The target is a RinA family phage transcriptional regulator from Leuconostoc fallax.

Target sequence: MADKIDAVLRDYFTGALDLKIIQRKRELDSVGSTDENVGGGRAQNKHTRPLDDMLIRYESDYELQALFRQRRIMKEWLSSGVCDKETNEILKLHYGKKYTWDKISNELFIGRNTAIRKRNWFKRVLAVQM

Starting minibinder sequence: MDEEEKEDIEEFVEELEKLLKAVKERIESMSDSEILAILAAIFQIVGAMLDDDEDDEIYEAKEEAGVEFYKKVMELLDEKRKKKGKKQ

Predicted complex (target, then binder):
């Protein structure tokens, strides 16, 4: 399937991955807000859950942790120079700017097949880590 | 796929096996940051070994071998991490 890895790469290069993380945190914060209404006895106007309770909720949420892992792996590979510059640029143009393979080939002065194969190799290695 | 093409794939696999041996020999003394750097170096080395001009069938066989090699490296890392974080 085209699949989970393509979606993660698009999310990273378009900024959507950070937005998904923010949205999931808000969803988890809403669970905490609901708990304030069941406090019983006297209402706690400034009911604050200890920071530790919030962090435990985040750390135990499988979906949020998967998003954090995705972002960490992307930054390590694409921001720290781990991925070669040519592959990195191919990925930026393809997933971030949504260029066709012909346009990438012309922009980077590489064969069209070369660009596709370099993207595919990165995808295969990324899939092993995720 | 003819005999020459099969030999080419076998030579590629042999080079990957040499890389795996080198990783096995060093992995126990590596820190976590060194391990990430080695994974990156392996990505670039194996990527450079893949010939962009080859027919799809041969390229895909080599790519698959590269993925299987990478999986073996990740298994070594998982075993190391289990020993570290371990058996409680």
């Amino acid at each position: 399937m085209a699949d989970k890895i393509d979606a993660v790469l698009r999310d990273y290069f378009t900024g959507a991955l950070d937005l998904k993380i923010i949205q999931r945190k808000r969803e988890l914060d809403s669970v905490g807000s609901t708990d304030e209404n069941v406090g019983g006895g006297r209402a706690q106007n400034k009911h604050t859950r200890p920071l530790d309770d919030m962090l435990i909720r985040y750390e135990s949420d499988y979906e949020l942790q998967a998003l954090f892992r995705q972002r960490r792996i992307m930054k390590e590979w694409l921001s720290s120079g781990v991925c070669d510059k040519e592959t990195n640029e191919i990925l930026k143009l393809h997933y971030g700017k949504k260029y066709t393979w012909d346009k990438i080939s012309n922009e980077l002065f590489i064969g069209r097949n070369t660009a596709i194969r370099k993207r595919n190799w990165f995808k295969r290695v990324l899939a092993v880590q995720m | 796929m003819d005999e020459e093409e099969k030999e080419d794939i076998e030579e590629f696999v042999e080079e990957l096996e040499k890389l795996l041996k080198a990783v096995k020999e060093r992995i126990e003394s590596m820190s976590d940051s060194e391990i990430l750097a080695i994974l990156a170096a392996i990505f670039q080395i194996v990527g450079a070994m893949l010939d962009d001009d080859e027919d799809d069938e041969i390229y895909e066989a080599k790519e698959e071998a590269g993925v299987e090699f990478y999986k073996k490296v990740m298994e070594l890392l998982d075993e190391k991490r289990k020993k570290k974080g371990k058996k409680q």

All structures and binding effects described here are computed predictions, and none has been measured.

The first step, D55V+M74R in the binder, is predicted to impair binding severely. In the parent, loop residue Asp55 only grazes target Arg117, while Met74 in helix 3 rests on target Val128. The variant has no reliably modelled pose. A charge beside the valine may be unfavorable, but the two mutations cannot be separated.

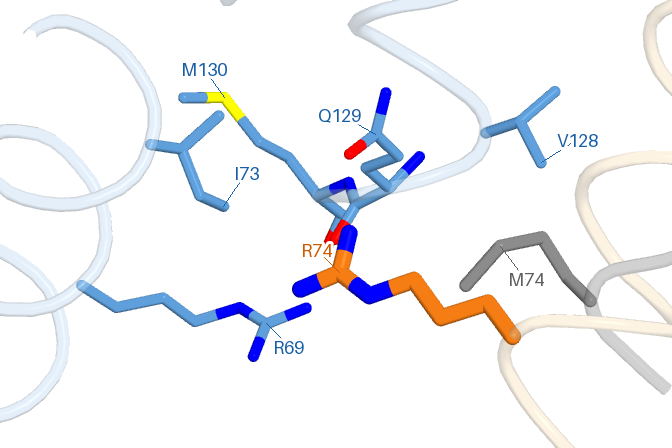
M74R near target Val128 and Gln129, with the variant laid onto the parent's pose, the old side chain gray, the new one orange and target residues blue. The close-ups each come from a single predicted structure, whose polar contacts are dashed; some don't hold up in repeat predictions, and the text doesn't count them.

V46F+E63S is also predicted to impair binding greatly. Val46 in helix 2 and Glu63 in helix 3 both lie against target Trp121, and Glu63 forms a salt bridge with target Arg124. The variant cannot be docked with confidence. Phenylalanine might crowd the tryptophan, and serine lacks the reach and charge of glutamate.

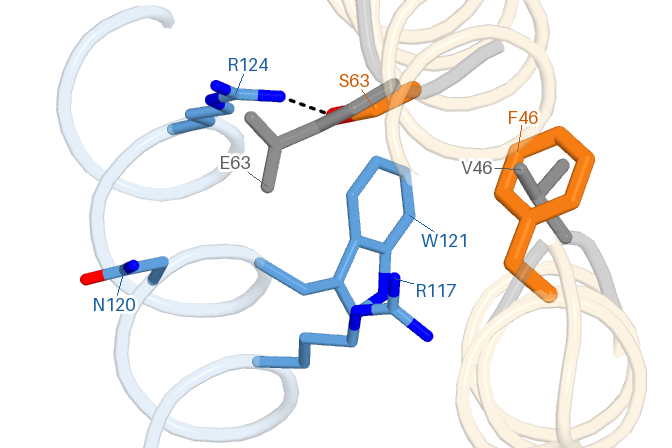
E63S and V46F with target Arg117, Trp121 and Arg124.

A40S+D52Q is predicted to improve binding, and the variant becomes the parent. In helix 2, Ser40 keeps alanine's contact with target Val82 and adds a hydrogen bond to its backbone, a natural use for a small hydroxyl facing a loop. In the binder's own loop, Gln52 touches target Thr114 and makes a backbone hydrogen bond to target Arg117, just as aspartate did. Binder Gln44 also gains contact with target Asp84. The serine's bond is a plausible cause, though neither mutation is tested alone.

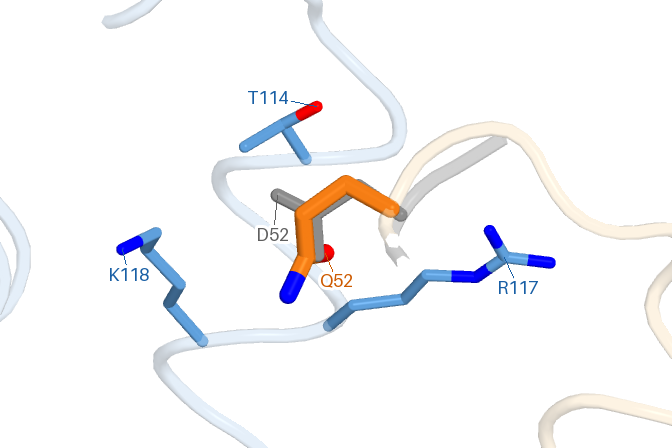
D52Q with target Thr114, Arg117 and Lys118.

With L39A+E64T, predicted binding is essentially unchanged, so the parent stays. Leu39 in helix 2 only brushes target Trp77 and Val82, leaving alanine little to lose. In helix 3, Thr64 replaces glutamate's salt bridge to target Arg124 with a hydrogen bond, which suggests that a neutral polar partner can serve here.

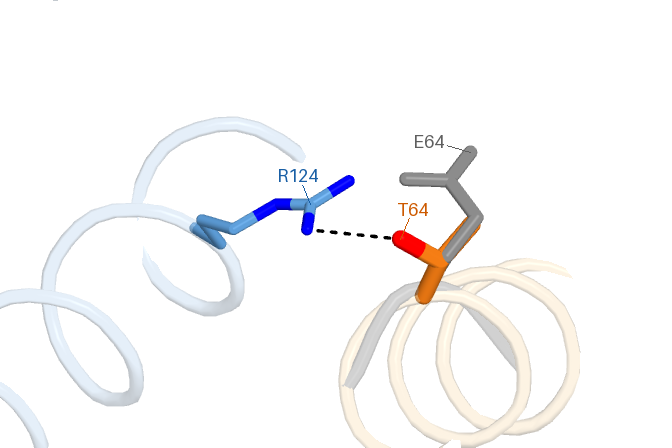
E64T beside target Arg124.

E63D is predicted to impair binding sharply. Aspartate retains the salt bridge to target Arg124 but, being one methylene shorter, no longer lies against target Trp121. Binder Glu64 also loses its bridge to Arg124. Charge alone therefore seems insufficient at position 63, where glutamate's length probably lets it serve both target residues.

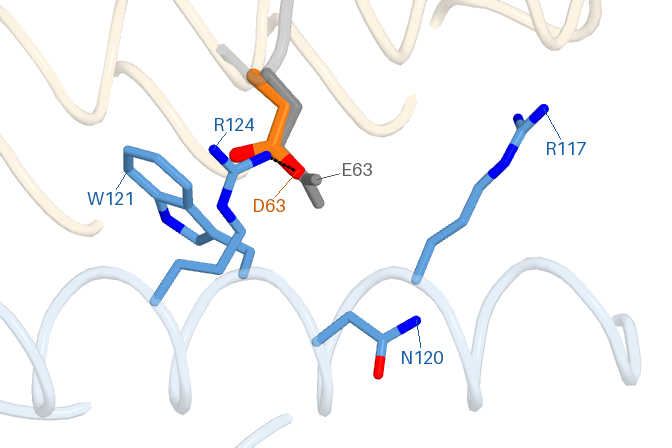
E63D with target Trp121 and Arg124.

A large impairment of binding is predicted for F43N. From helix 2, Phe43 sits among target Trp77, Cys83, Trp121, Phe122 and Val125. Asparagine gives up this packing, instead touching target Val82 and hydrogen bonding to its backbone and to Trp121. These polar contacts apparently cannot replace a large ring in a hydrophobic pocket.

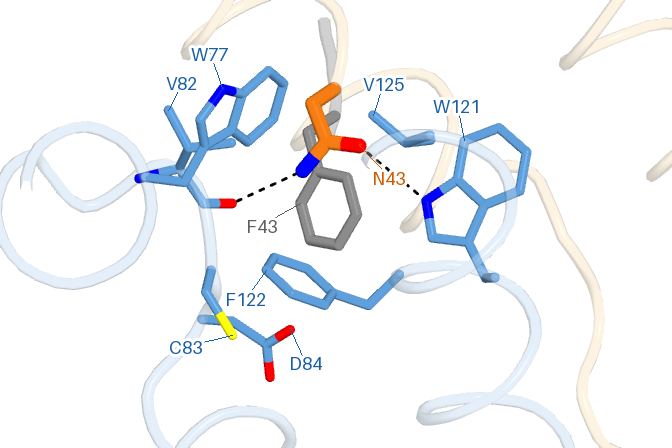
F43N among target Trp77, Val82, Trp121, Phe122 and Val125.

E63K+Y70R is predicted to impair binding heavily. In the parent's helix 3, Glu63 engages target Trp121 and Arg124, and Tyr70 lies on target Trp77 and Val125. No dependable pose emerges for the variant. Lysine would face an arginine of like charge, and Arg70 would bring charge to a nonpolar surface, so either could be responsible.

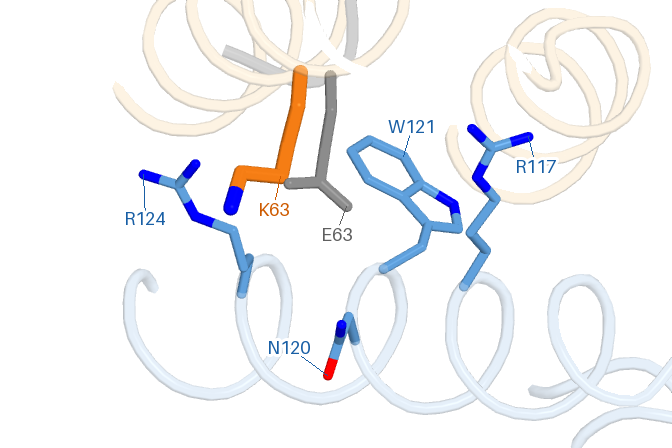
E63K near target Trp121 and Arg124, with the variant laid onto the parent's pose.

Q52G leaves predicted binding about where it was and is not adopted. Glycine loses the contact with target Thr114 but preserves the backbone hydrogen bond to target Arg117. The glutamine side chain thus appears dispensable, hinting that the earlier gain came from Ser40 or from removing Asp52.

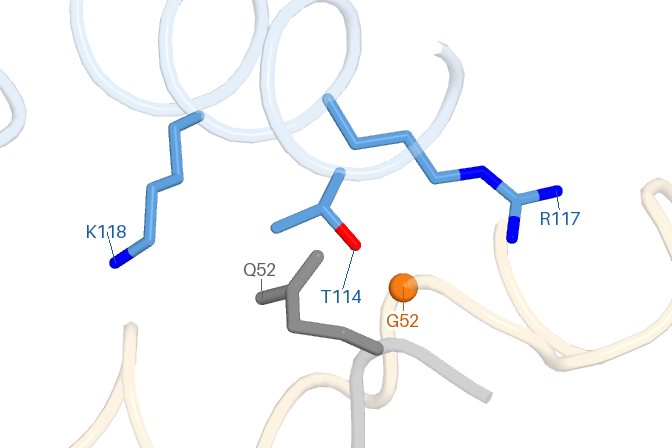
Q52G with target Thr114, Arg117 and Lys118.

M74F is predicted to improve binding and is carried forward in the new parent. Like methionine, phenylalanine rests on target Val128 and Gln129, but its broad, rigid ring may cover them better. Elsewhere, binder Leu36, Phe43 and Gln52 gain contacts with target Glu76, Thr87 and Lys118, respectively, while binder Gln44 loses its hydrogen bond to the backbone of target Val82. Part of the benefit may come from this resettling.

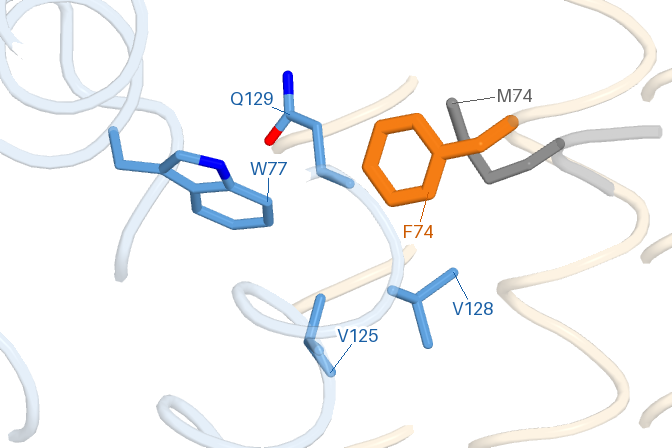
M74F with target Val125, Val128 and Gln129.

For F43M, the prediction is strongly impaired binding. Methionine still reaches target Trp77, Phe122 and Val125 but loses target Cys83, Thr87 and Trp121. Hydrophobicity alone seems inadequate, as a slim, flexible chain probably fills this aromatic pocket less well than a ring.

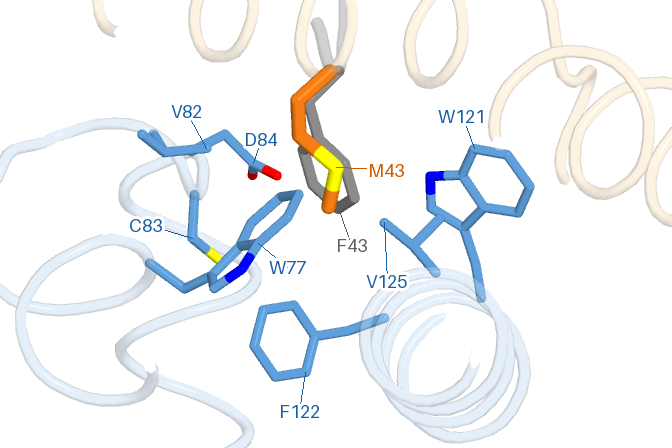
F43M among target Trp77, Cys83, Trp121, Phe122 and Val125.

L36K makes no appreciable difference to predicted binding, and the parent is retained. Leu36 in helix 2 leans on target Glu76 and Val82, whereas lysine merely skims target Ser80 and Val82 and forms no salt bridge with the glutamate. The leucine's packing appears to contribute little.

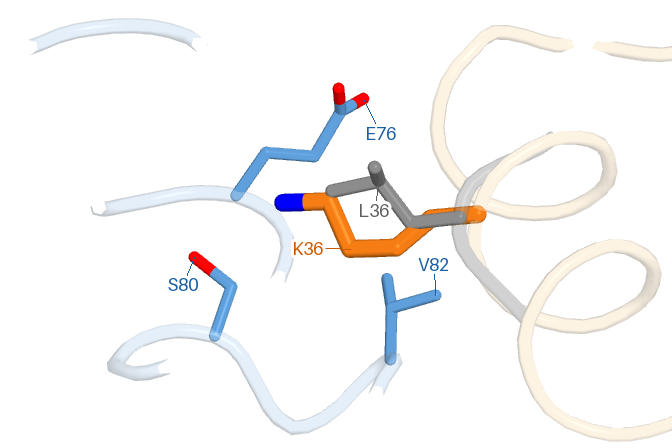
L36K near target Glu76, Ser80 and Val82.

S40L+Y59E is predicted to impair binding markedly. Leu40 contacts target Trp77 and Val82 but cannot make the serine's hydrogen bonds to the backbone of target Gly81 and Val82. Its bulk may also displace binder Leu36, which loses its packing. In helix 3, Glu59 trades tyrosine's packing against target Arg117 for a salt bridge. The new contacts seem poor compensation, although the cost cannot be assigned to one mutation.

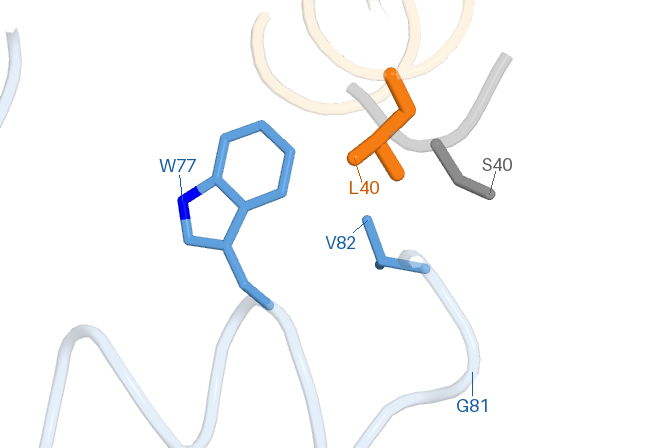
S40L with target Trp77, Gly81 and Val82.

Predicted binding holds steady with F43Y, which is not carried forward. Tyrosine loses target Thr87 but keeps target Trp77, Cys83, Trp121, Phe122 and Val125. Set beside asparagine and methionine, this suggests that the aromatic ring is what matters and that an added hydroxyl is tolerated.

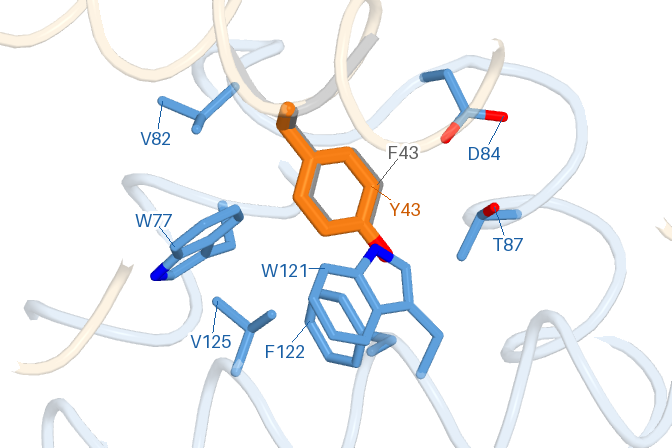
F43Y among target Trp77, Thr87, Trp121, Phe122 and Val125.

The loop mutations L50N+D55Q are predicted to impair binding severely. Leu50 lies on target Trp121, whereas asparagine sits against target Arg117 and Lys118. Gln55 loses aspartate's faint contact with Arg117, and binder Gln52 leaves target Thr114. Uncovering the tryptophan is a likely cost, though removing an acid near basic target residues may contribute.

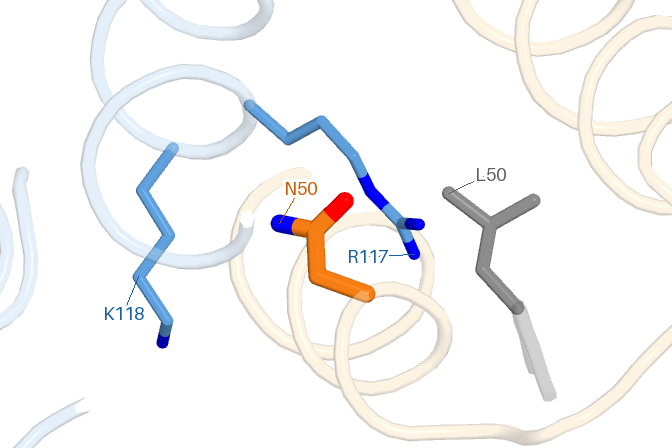
L50N near target Arg117 and Lys118, with the parent binder laid onto the variant's pose.

Binding is predicted to be greatly impaired by F43D+Y70L. Asp43 retains only target Trp77 from the ring's pocket and hydrogen bonds to the backbone of target Asp84. Leu70 keeps tyrosine's contacts with target Trp121 and Val125 and adds target Val128. Given the earlier results at position 43, replacing the ring with a charge is the likelier cause, but the effect of Leu70 alone is unknown.

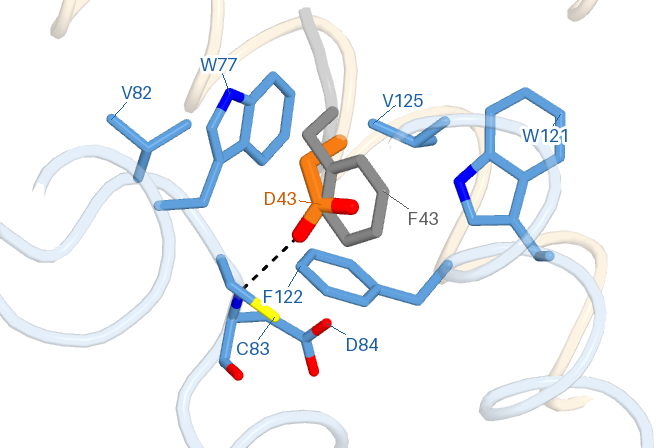
F43D among target Trp77, Asp84, Trp121 and Phe122.

D51L+D56L likewise brings a large predicted impairment of binding. Loop residue Asp51 hardly reaches target Arg117, while Leu51 settles against target Thr114, Arg117 and Lys118. In helix 3, Leu56 loses aspartate's salt bridge to Arg117 and finds no stable partner. This basic patch probably favors acidic neighbors over added nonpolar contact.

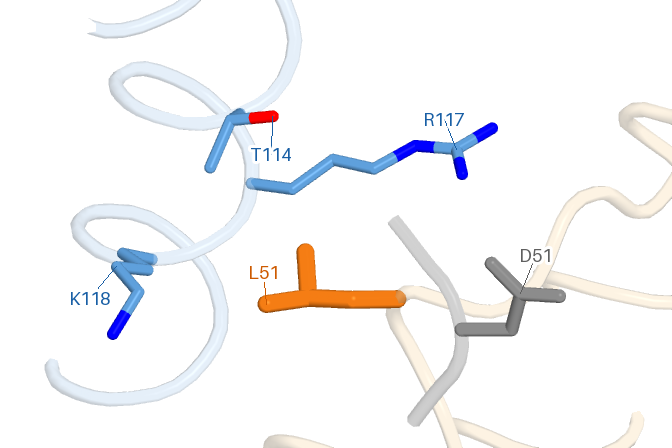
D51L with target Thr114, Arg117 and Lys118.

E64G is predicted to impair binding. Glycine loses the salt bridge and scarcely contacts target Arg124. Since threonine was tolerated here alongside L39A, the cost may reflect the absence of any polar partner for the arginine, or glycine's tendency to loosen a helix.

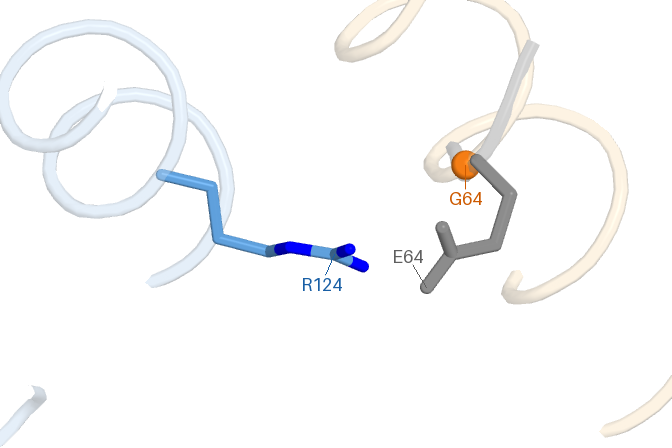
E64G beside target Arg124.

L50S+D55Q is predicted to impair binding, though less than L50N+D55Q. Ser50 gives up leucine's contact with target Trp121, lies against target Thr114, Arg117 and Lys118, and makes a backbone hydrogen bond to Thr114. Gln55, like aspartate, only grazes Arg117. Because both variants share D55Q, serine appears less costly than asparagine, perhaps through that bond, but neither pair matches the parent.

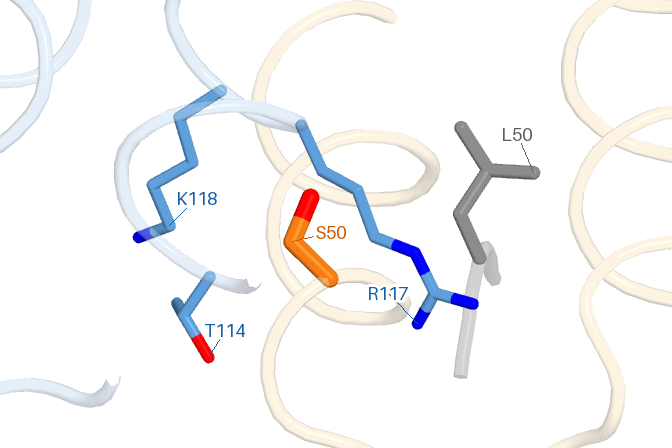
L50S near target Thr114, Arg117 and Lys118, with the parent binder laid onto the variant's pose.

The best design overall carries A40S+D52Q+M74F. It is predicted to bind far better than the starting design, and its interface is modelled with confidence.

Final sequence: MDEEEKEDIEEFVEELEKLLKAVKERIESMSDSEILAILSAIFQIVGAMLDQDEDDEIYEAKEEAGVEFYKKVFELLDEKRKKKGKKQ

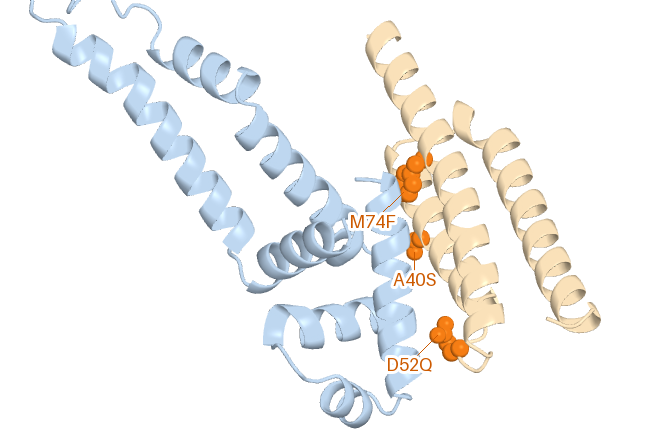
The final complex, with the target pale blue, the binder pale orange and side chains that differ from the start shown as orange spheres.

The predictions favor a binder that fills the pocket formed by target Trp77, Cys83, Trp121, Phe122 and Val125 with phenylalanine or tyrosine at position 43. They also favor phenylalanine over methionine at position 74, against target Val128 and Gln129. With less certainty, since these positions change only in pairs, they support a small hydrogen-bonding residue at 40 beside the backbone of target Gly81 and Val82, and nonpolar cover for target Trp121 from binder Val46, Leu50 and Tyr70.

Around this core, the target's arginines appear to want acidic or polar partners. Glutamate is favored at binder position 63, where it spans target Trp121 and Arg124, with glutamate or possibly threonine at 64 and probably aspartate at 56 for target Arg117. Binder positions 36, 39 and 52 seem more forgiving. The predictions argue against nonaromatic residues at 43, shorter side chains at 63 and glycine at 64. More tentatively, they disfavor positive charge at 63, 70 or 74, bulk at 40 or 46, polar residues at 50, and removing the acids that face Arg117.